# Notebook: a three-helix minibinder on a Vibrio ATPase

The most distinctive residue of this site was a tyrosine on the target, touched by a run of neighbouring residues in the binder's loop. The target was an ATPase from Vibrio, possibly a single domain of it, and the binder was a minibinder of 63 residues. Structures and binding outcomes alike were computed by a prediction model, not measured, so whether any of these designs really binds is unknown.

Target sequence: MDIKNQFNTKTIEVDKDKIRSLIQAAEIAKEKASRHLEKARKDLEHYQSEQRCLNAMIEYERNLNERKDVYKTNCFSGILSKSKDVERYSNISLGECISGDFTQRLLKVNKTIESIEEIITIYTNAYTFSERDIENLNNILADPFREQVFDSSVLEYI

Starting binder sequence: MSSSSFSSSSSLKKAEKKIKKADPSDRAFFETLLKLHKSGILPPDANELVLKELERFAESFDD

That tyrosine was Tyr60. Around it, the target offered nonpolar surface at Met57, Leu54, Ile98 and Phe102, a thiol at Cys53, and charged or polar groups at His46, Ser49, Glu50 and Arg105. The starting binder met them with its second helix, the loop after it and its third helix. Each candidate below was compared with the baseline, the best design so far.

## The loop at Tyr60

The first candidate carried I41V. In the starting design, the binder's Ile41 lay against target Tyr60 and hydrogen-bonded to it through its own backbone. Annotation for the binder: I41V was predicted to make it bind the target better, and the candidate became the baseline. Val41 touched Tyr60 only lightly, and the backbone bond was no longer seen. The contacts did not explain the gain.

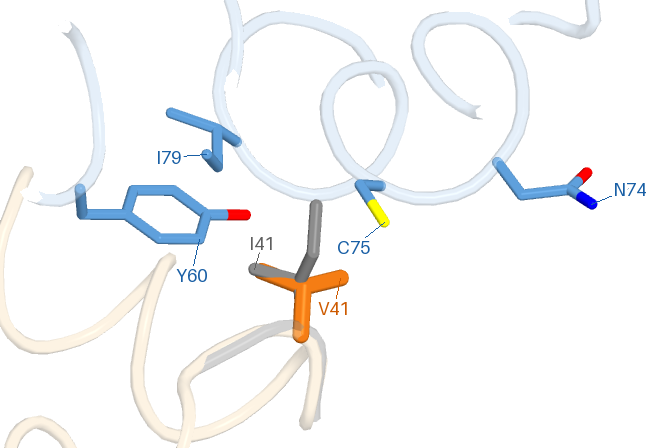
I41V in close-up near target Tyr60, Asn74, Cys75 and Ile79, with the old side chain in gray, the new one in orange and the target's residues in blue. Dashes in these pictures mark polar contacts in a single prediction; some don't hold up in repeat predictions, and the text doesn't count them.

## The second helix, from Arg105 to Met57

A candidate combined D26S/L33Q/L36I. Asp26 had formed a salt bridge with target Arg105, Leu33 had packed against Cys53 and Met57, and Leu36 had made slight contact with Met57 and Phe102. With these replacements in place, the binder was predicted to underperform the baseline by a wide margin, and the baseline stayed. The model gave no trustworthy placement, so no new contacts could be read. Polar Gln33 probably suited the nonpolar Met57 poorly, though the trial did not separate the three replacements.

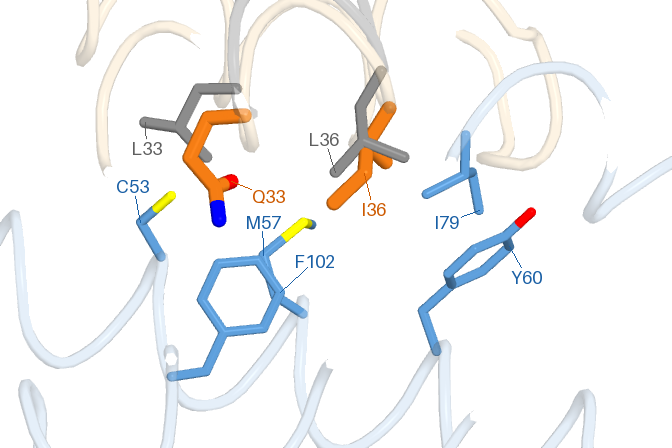
L33Q and L36I near target Cys53, Met57, Tyr60, Ile79 and Phe102, with the variant laid onto the earlier design's pose.

S25Y/L36P/P43N came together in another candidate. Ser25 had lightly touched target Arg105, Leu36 had brushed Met57 and Phe102, and Pro43 had packed on Tyr60. For the binder in complex with the target, this variant was predicted to be a strongly affinity-reducing change, and it was not kept. Its placement was too uncertain to interpret. Proline at position 36 may have disturbed the helix, but the partners could also have contributed.

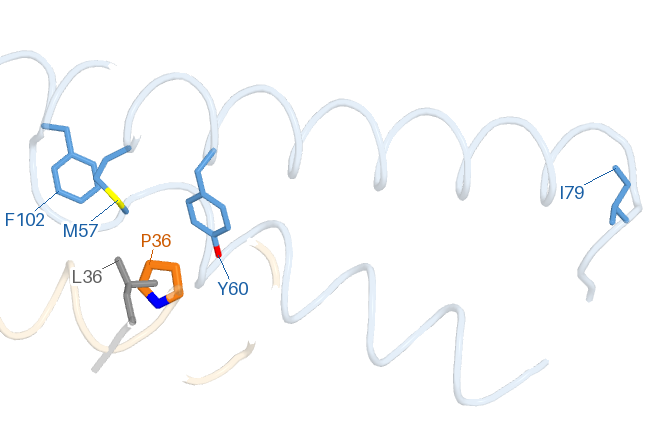
L36P near target Met57, Tyr60, Ile79 and Phe102.

T32F was tried alone. The binder's Thr32 had packed against target Phe102. According to the prediction, the T32F variant bound the target far worse than the baseline, which was retained. No reliable pose came back. Phenylalanine is much larger than threonine, so crowding near Phe102 was a plausible cause, though not one that could be seen directly.

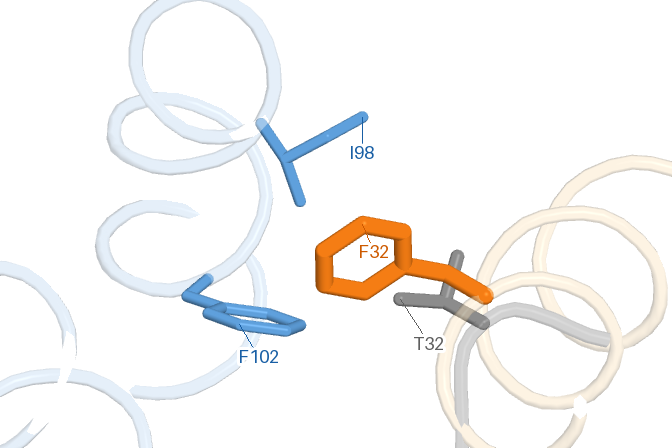
T32F near target Ile98 and Phe102.

The K17E/F29P/E53V candidate spanned all three helices. Lys17 had no steady contact. Phe29 had packed on target Leu54, Phe102 and Arg105. Glu53 had packed on Ser49, Glu50 and Cys53, with hydrogen bonds to Ser49 and to the backbone of Glu50. Annotation for the binder: the set was predicted to make it bind the target much worse, so the baseline was unchanged. The interface could not be modelled with confidence. Pro29 removed an aromatic ring and Val53 could not hydrogen-bond through its side chain; either loss may have mattered.

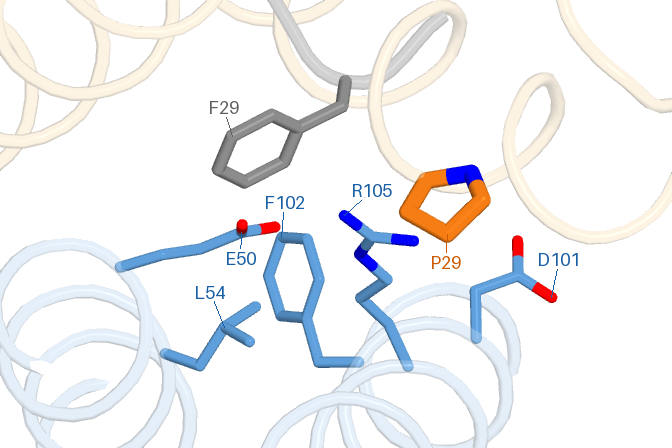
F29P near target Glu50, Leu54, Asp101, Phe102 and Arg105.

K35E/E53D paired a position without steady contact, Lys35, with Glu53 and its bonds to target Ser49 and the Glu50 backbone. With both replacements in place, the binder was predicted to fall far short of the baseline, and they were dropped. No dependable contacts emerged. Asp53 kept the charge on a shorter side chain, which may have reached less well, but the charge reversal at position 35 was not ruled out.

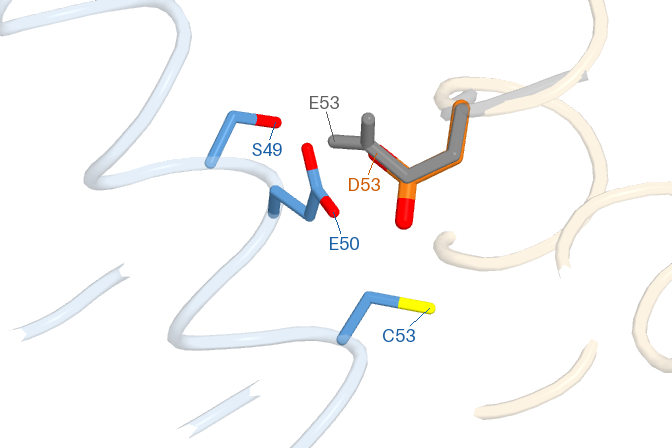
E53D near target Ser49, Glu50 and Cys53, with the variant laid onto the earlier design's pose.

Another candidate held D26P/F29G/K35F. Asp26 had paired with target Arg105, Phe29 had packed on Leu54, Phe102 and Arg105, and Lys35 had no steady partner. For the binder in complex with the target, this variant was predicted to be a severely affinity-reducing change; the baseline stood. The pose was again unreliable. The loss of both the acidic group and the aromatic ring was a likely contributor.

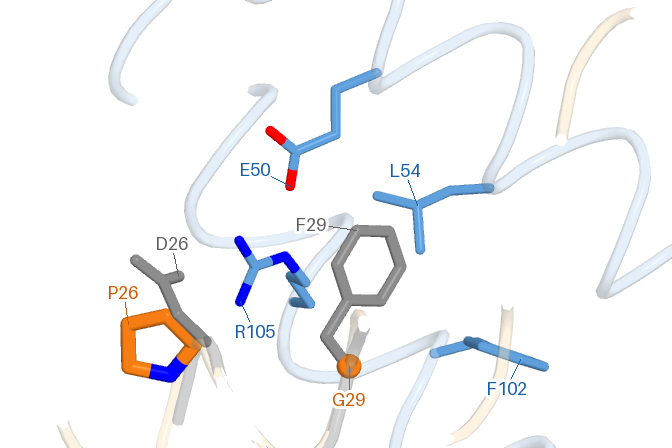
D26P and F29G near target Glu50, Leu54, Phe102 and Arg105, with the variant laid onto the earlier design's pose.

L36Q/L42K replaced two leucines. Leu36 had lightly met target Met57 and Phe102, while Leu42, in the loop, had packed on Met57 and Tyr60. According to the prediction, the variant bound the target far worse than the baseline and was set aside. Its contacts could not be resolved. Polar and charged side chains probably fitted this largely nonpolar patch less well.

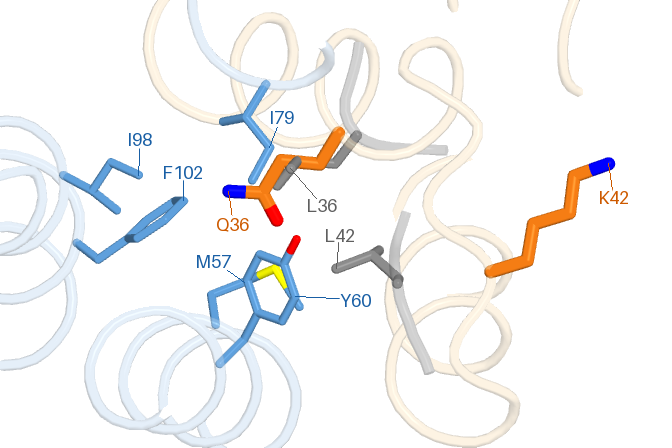
L36Q and L42K near target Met57, Tyr60, Ile79, Ile98 and Phe102, with the variant laid onto the earlier design's pose.

## The third helix, across His46, Ser49 and Cys53

S9K/L49A/R56V was assembled next to a baseline in which Ser9 had no steady contact, Leu49 packed on target Cys53, and Arg56 packed on His46. Annotation for the binder: the set was predicted to make it bind the target worse, and the baseline remained. Val56 packed on His46 and Ser49, but Ala49 only grazed Arg52, Cys53 and Ala56. Packing of Thr32 on Phe102 and of Glu53 on Ser49 was lost. The smaller Ala49 may have weakened the contact there.

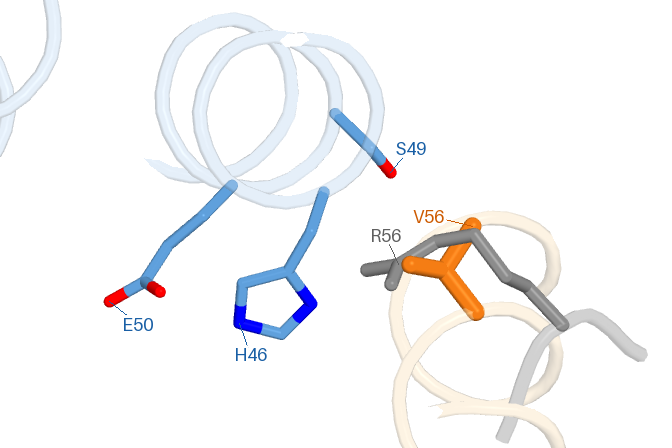
R56V near target His46, Ser49 and Glu50.

D26P/L49Y altered both the partner of target Arg105 and the leucine packed on Cys53. With the pair in place, the binder was predicted to underperform the baseline heavily, so neither was carried forward. No credible arrangement was obtained. Losing the acid at position 26 and adding bulk at position 49 were both possible causes.

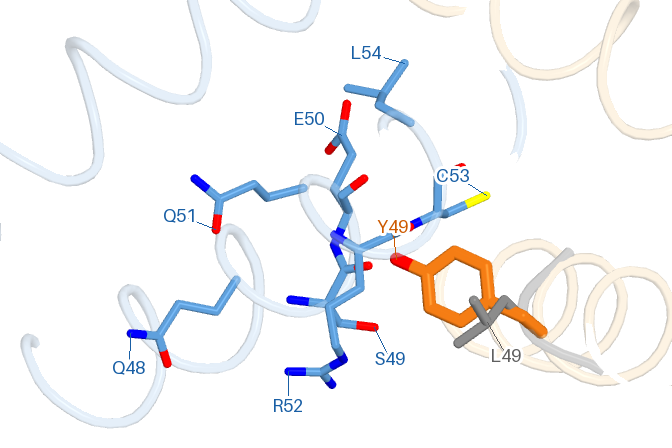
L49Y near target Gln48, Ser49, Glu50, Gln51, Arg52, Cys53 and Leu54, with the variant laid onto the earlier design's pose.

S4D/L49A/E53H changed Ser4, which had no steady contact, together with Leu49 on target Cys53 and Glu53 at Ser49 and Glu50. For the binder in complex with the target, this variant was predicted to be a roughly affinity-neutral change, and the baseline was kept. His53 packed on Ser49, Glu50 and Cys53 and hydrogen-bonded to Ser49 and Glu50. Ala49 touched its surroundings only faintly. Exchanging an acid for histidine beside acidic Glu50 may have offset losses elsewhere.

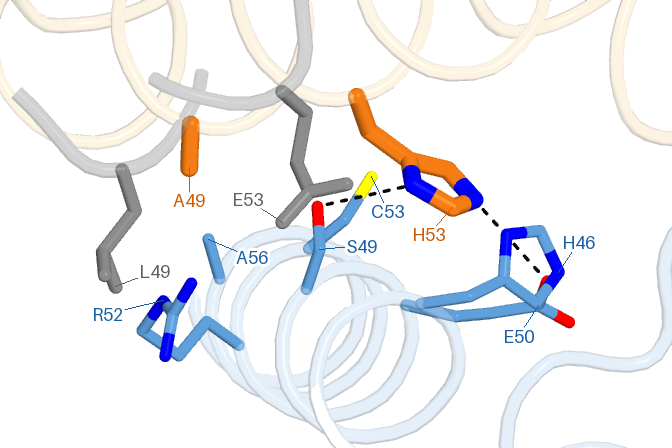
L49A and E53H near target His46, Ser49, Glu50, Arg52, Cys53 and Ala56.

E53H/R56I paired that histidine with a nonpolar residue in place of Arg56, which had packed on target His46. According to the prediction, the variant bound the target better than the baseline, and it became the new baseline. His53 packed on Ser49, Glu50 and Cys53, with hydrogen bonds to Ser49, Glu50 and the Glu50 backbone. Ile56 stayed against His46, although Leu49 lost its packing on Cys53. Relief of the like charge near Glu50 was a reasonable explanation, but the two replacements were not separated.

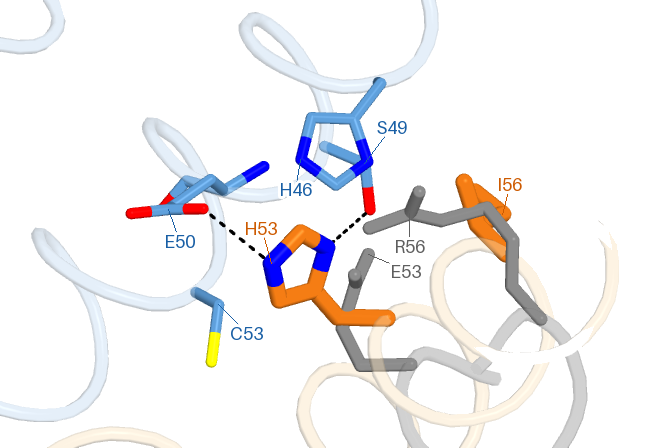
E53H and R56I near target His46, Ser49, Glu50 and Cys53.

## Where the loop and helices meet Met57 and Phe102

L42F/V50T tested Leu42, packed on target Met57 and Tyr60, and Val50, packed on Cys53 and Met57. Annotation for the binder: the pair was predicted to make it bind the target far worse, and the baseline held. Phe42 kept both partners and Val41 regained its backbone hydrogen bond to Tyr60, while Thr50 kept Cys53 but lost Met57. That single lost contact seemed too little to explain so large a drop.

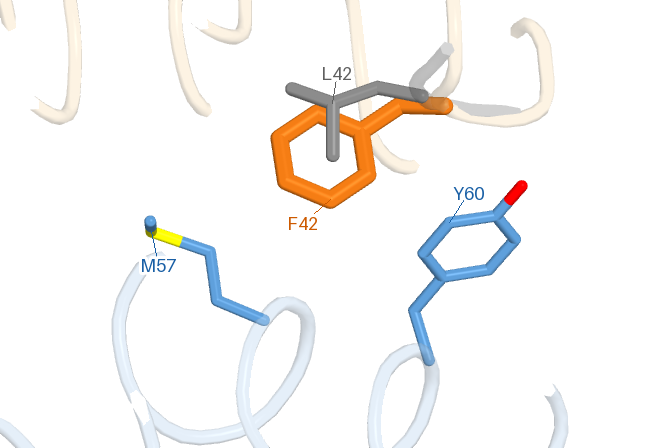
L42F near target Met57 and Tyr60.

F29Q/S39W/P43L replaced Phe29, packed on target Glu50, Leu54, Phe102 and Arg105; Ser39, without steady contact; and Pro43, packed on Tyr60. With all three in place, the binder was predicted to trail the baseline by a large margin, and they were rejected. The model settled on no convincing pose. Replacing the aromatic Phe29 with a polar side chain was a likely, but unisolated, cost.

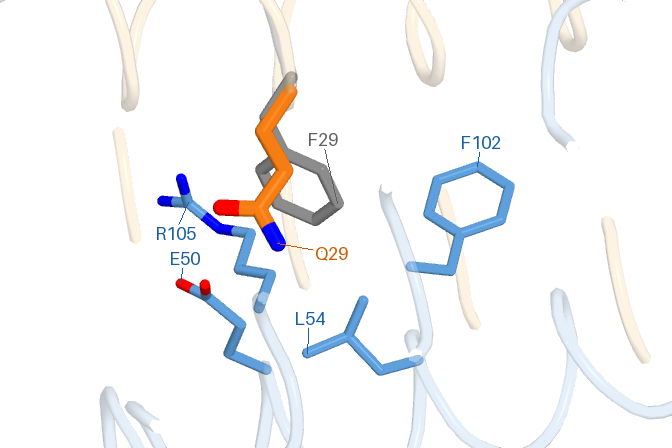
F29Q near target Glu50, Leu54, Phe102 and Arg105, with the variant laid onto the earlier design's pose.

T32V/L36R/F57R altered residues with only light contacts: Thr32 at target Ile98 and Phe102, Leu36 at Met57, Tyr60 and Phe102, and Phe57 at His46. For the binder in complex with the target, this variant was predicted to be an affinity-reducing change, leaving the baseline in place. Yet Val32 packed on Phe102, Arg36 formed a salt bridge with Glu61, and Arg57 formed one with Glu50. Arg57 also sat near like-charged Arg105, a possible penalty, but the added contacts did not account for the result.

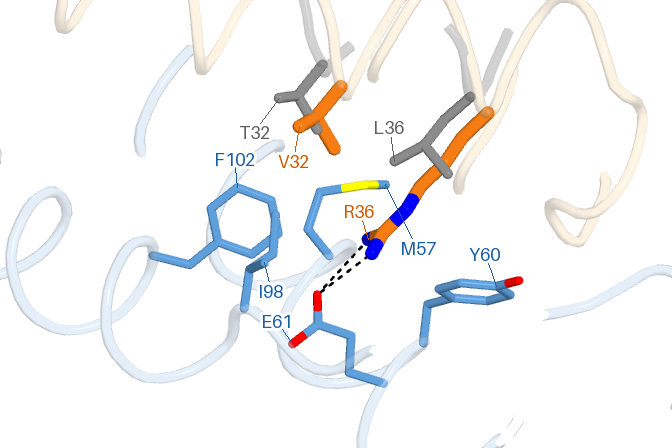
T32V and L36R near target Met57, Tyr60, Glu61, Ile98 and Phe102.

## The outer contacts, from Arg105 to His46

D26N/L36A/D62I changed Asp26, in its salt bridge with target Arg105; Leu36, lightly touching Met57, Tyr60 and Phe102; and Asp62, which had no steady contact. According to the prediction, the variant bound the target better than the baseline, and all three replacements were carried forward. Asn26 hydrogen-bonded to Arg105, Ala36 packed on Ile98, and Ile62 packed on His46 and Tyr47. The new nonpolar contact from Ile62 may have helped, but no single replacement could be credited.

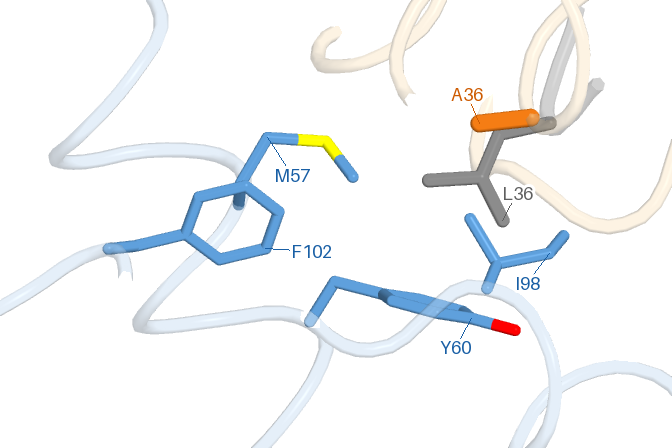
L36A near target Met57, Tyr60, Ile98 and Phe102.

F30Y was tested alone. Phe30 had made light contact with target His46, Glu50 and Arg105. Annotation for the binder: F30Y was predicted to make it bind the target about as well as before, so the baseline was retained. Tyr30 hydrogen-bonded to His46, but the bonds from Ser25 to Arg105 and from His53 to Glu50 disappeared. Those losses may have offset the new polar contact.

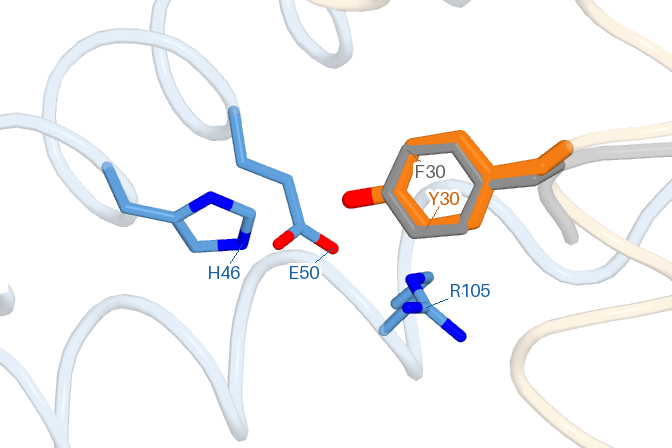
F30Y near target His46, Glu50 and Arg105.

## The overall best design

The best design was the baseline carrying I41V, E53H/R56I and D26N/L36A/D62I. It was predicted to bind far better than the starting design, with a confidently modelled interface.

Final binder sequence: MSSSSFSSSSSLKKAEKKIKKADPSNRAFFETLLKAHKSGVLPPDANELVLKHLEIFAESFID

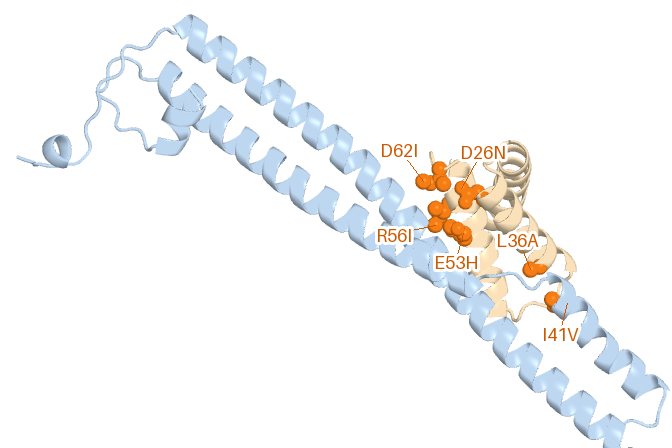
The whole final complex, with the target in pale blue, the binder in pale orange and the side chains that differ from the start as orange spheres.

## What this target wants from a binder

The predictions favor a nonpolar core on the second helix. Phe29 should stay aromatic against Leu54 and Phe102, and Leu33 should stay nonpolar against Cys53 and Met57; every replacement tried at either position accompanied a large loss, though always with others. Thr32 should stay small, since T32F alone was predicted to be far worse. At position 36, alanine against Ile98 appeared in a better combination, while isoleucine, proline, glutamine and arginine appeared in worse ones.

In the loop, valine at position 41 had the clearest support, having been tested alone. Leu42 and Pro43 are best kept against Tyr60, with the caution that their replacements were never isolated.

On the third helix, the predictions favor histidine at position 53, facing Ser49 and Glu50, over valine or aspartate. They also favor keeping Val50 and avoiding tyrosine at position 49. Isoleucine at positions 56 and 62 suits the His46 edge, while asparagine at position 26 can still hydrogen-bond to Arg105; each of these rests on combined replacements. Proline within the second helix is best avoided, and a new salt bridge should not be taken as proof of a better binder.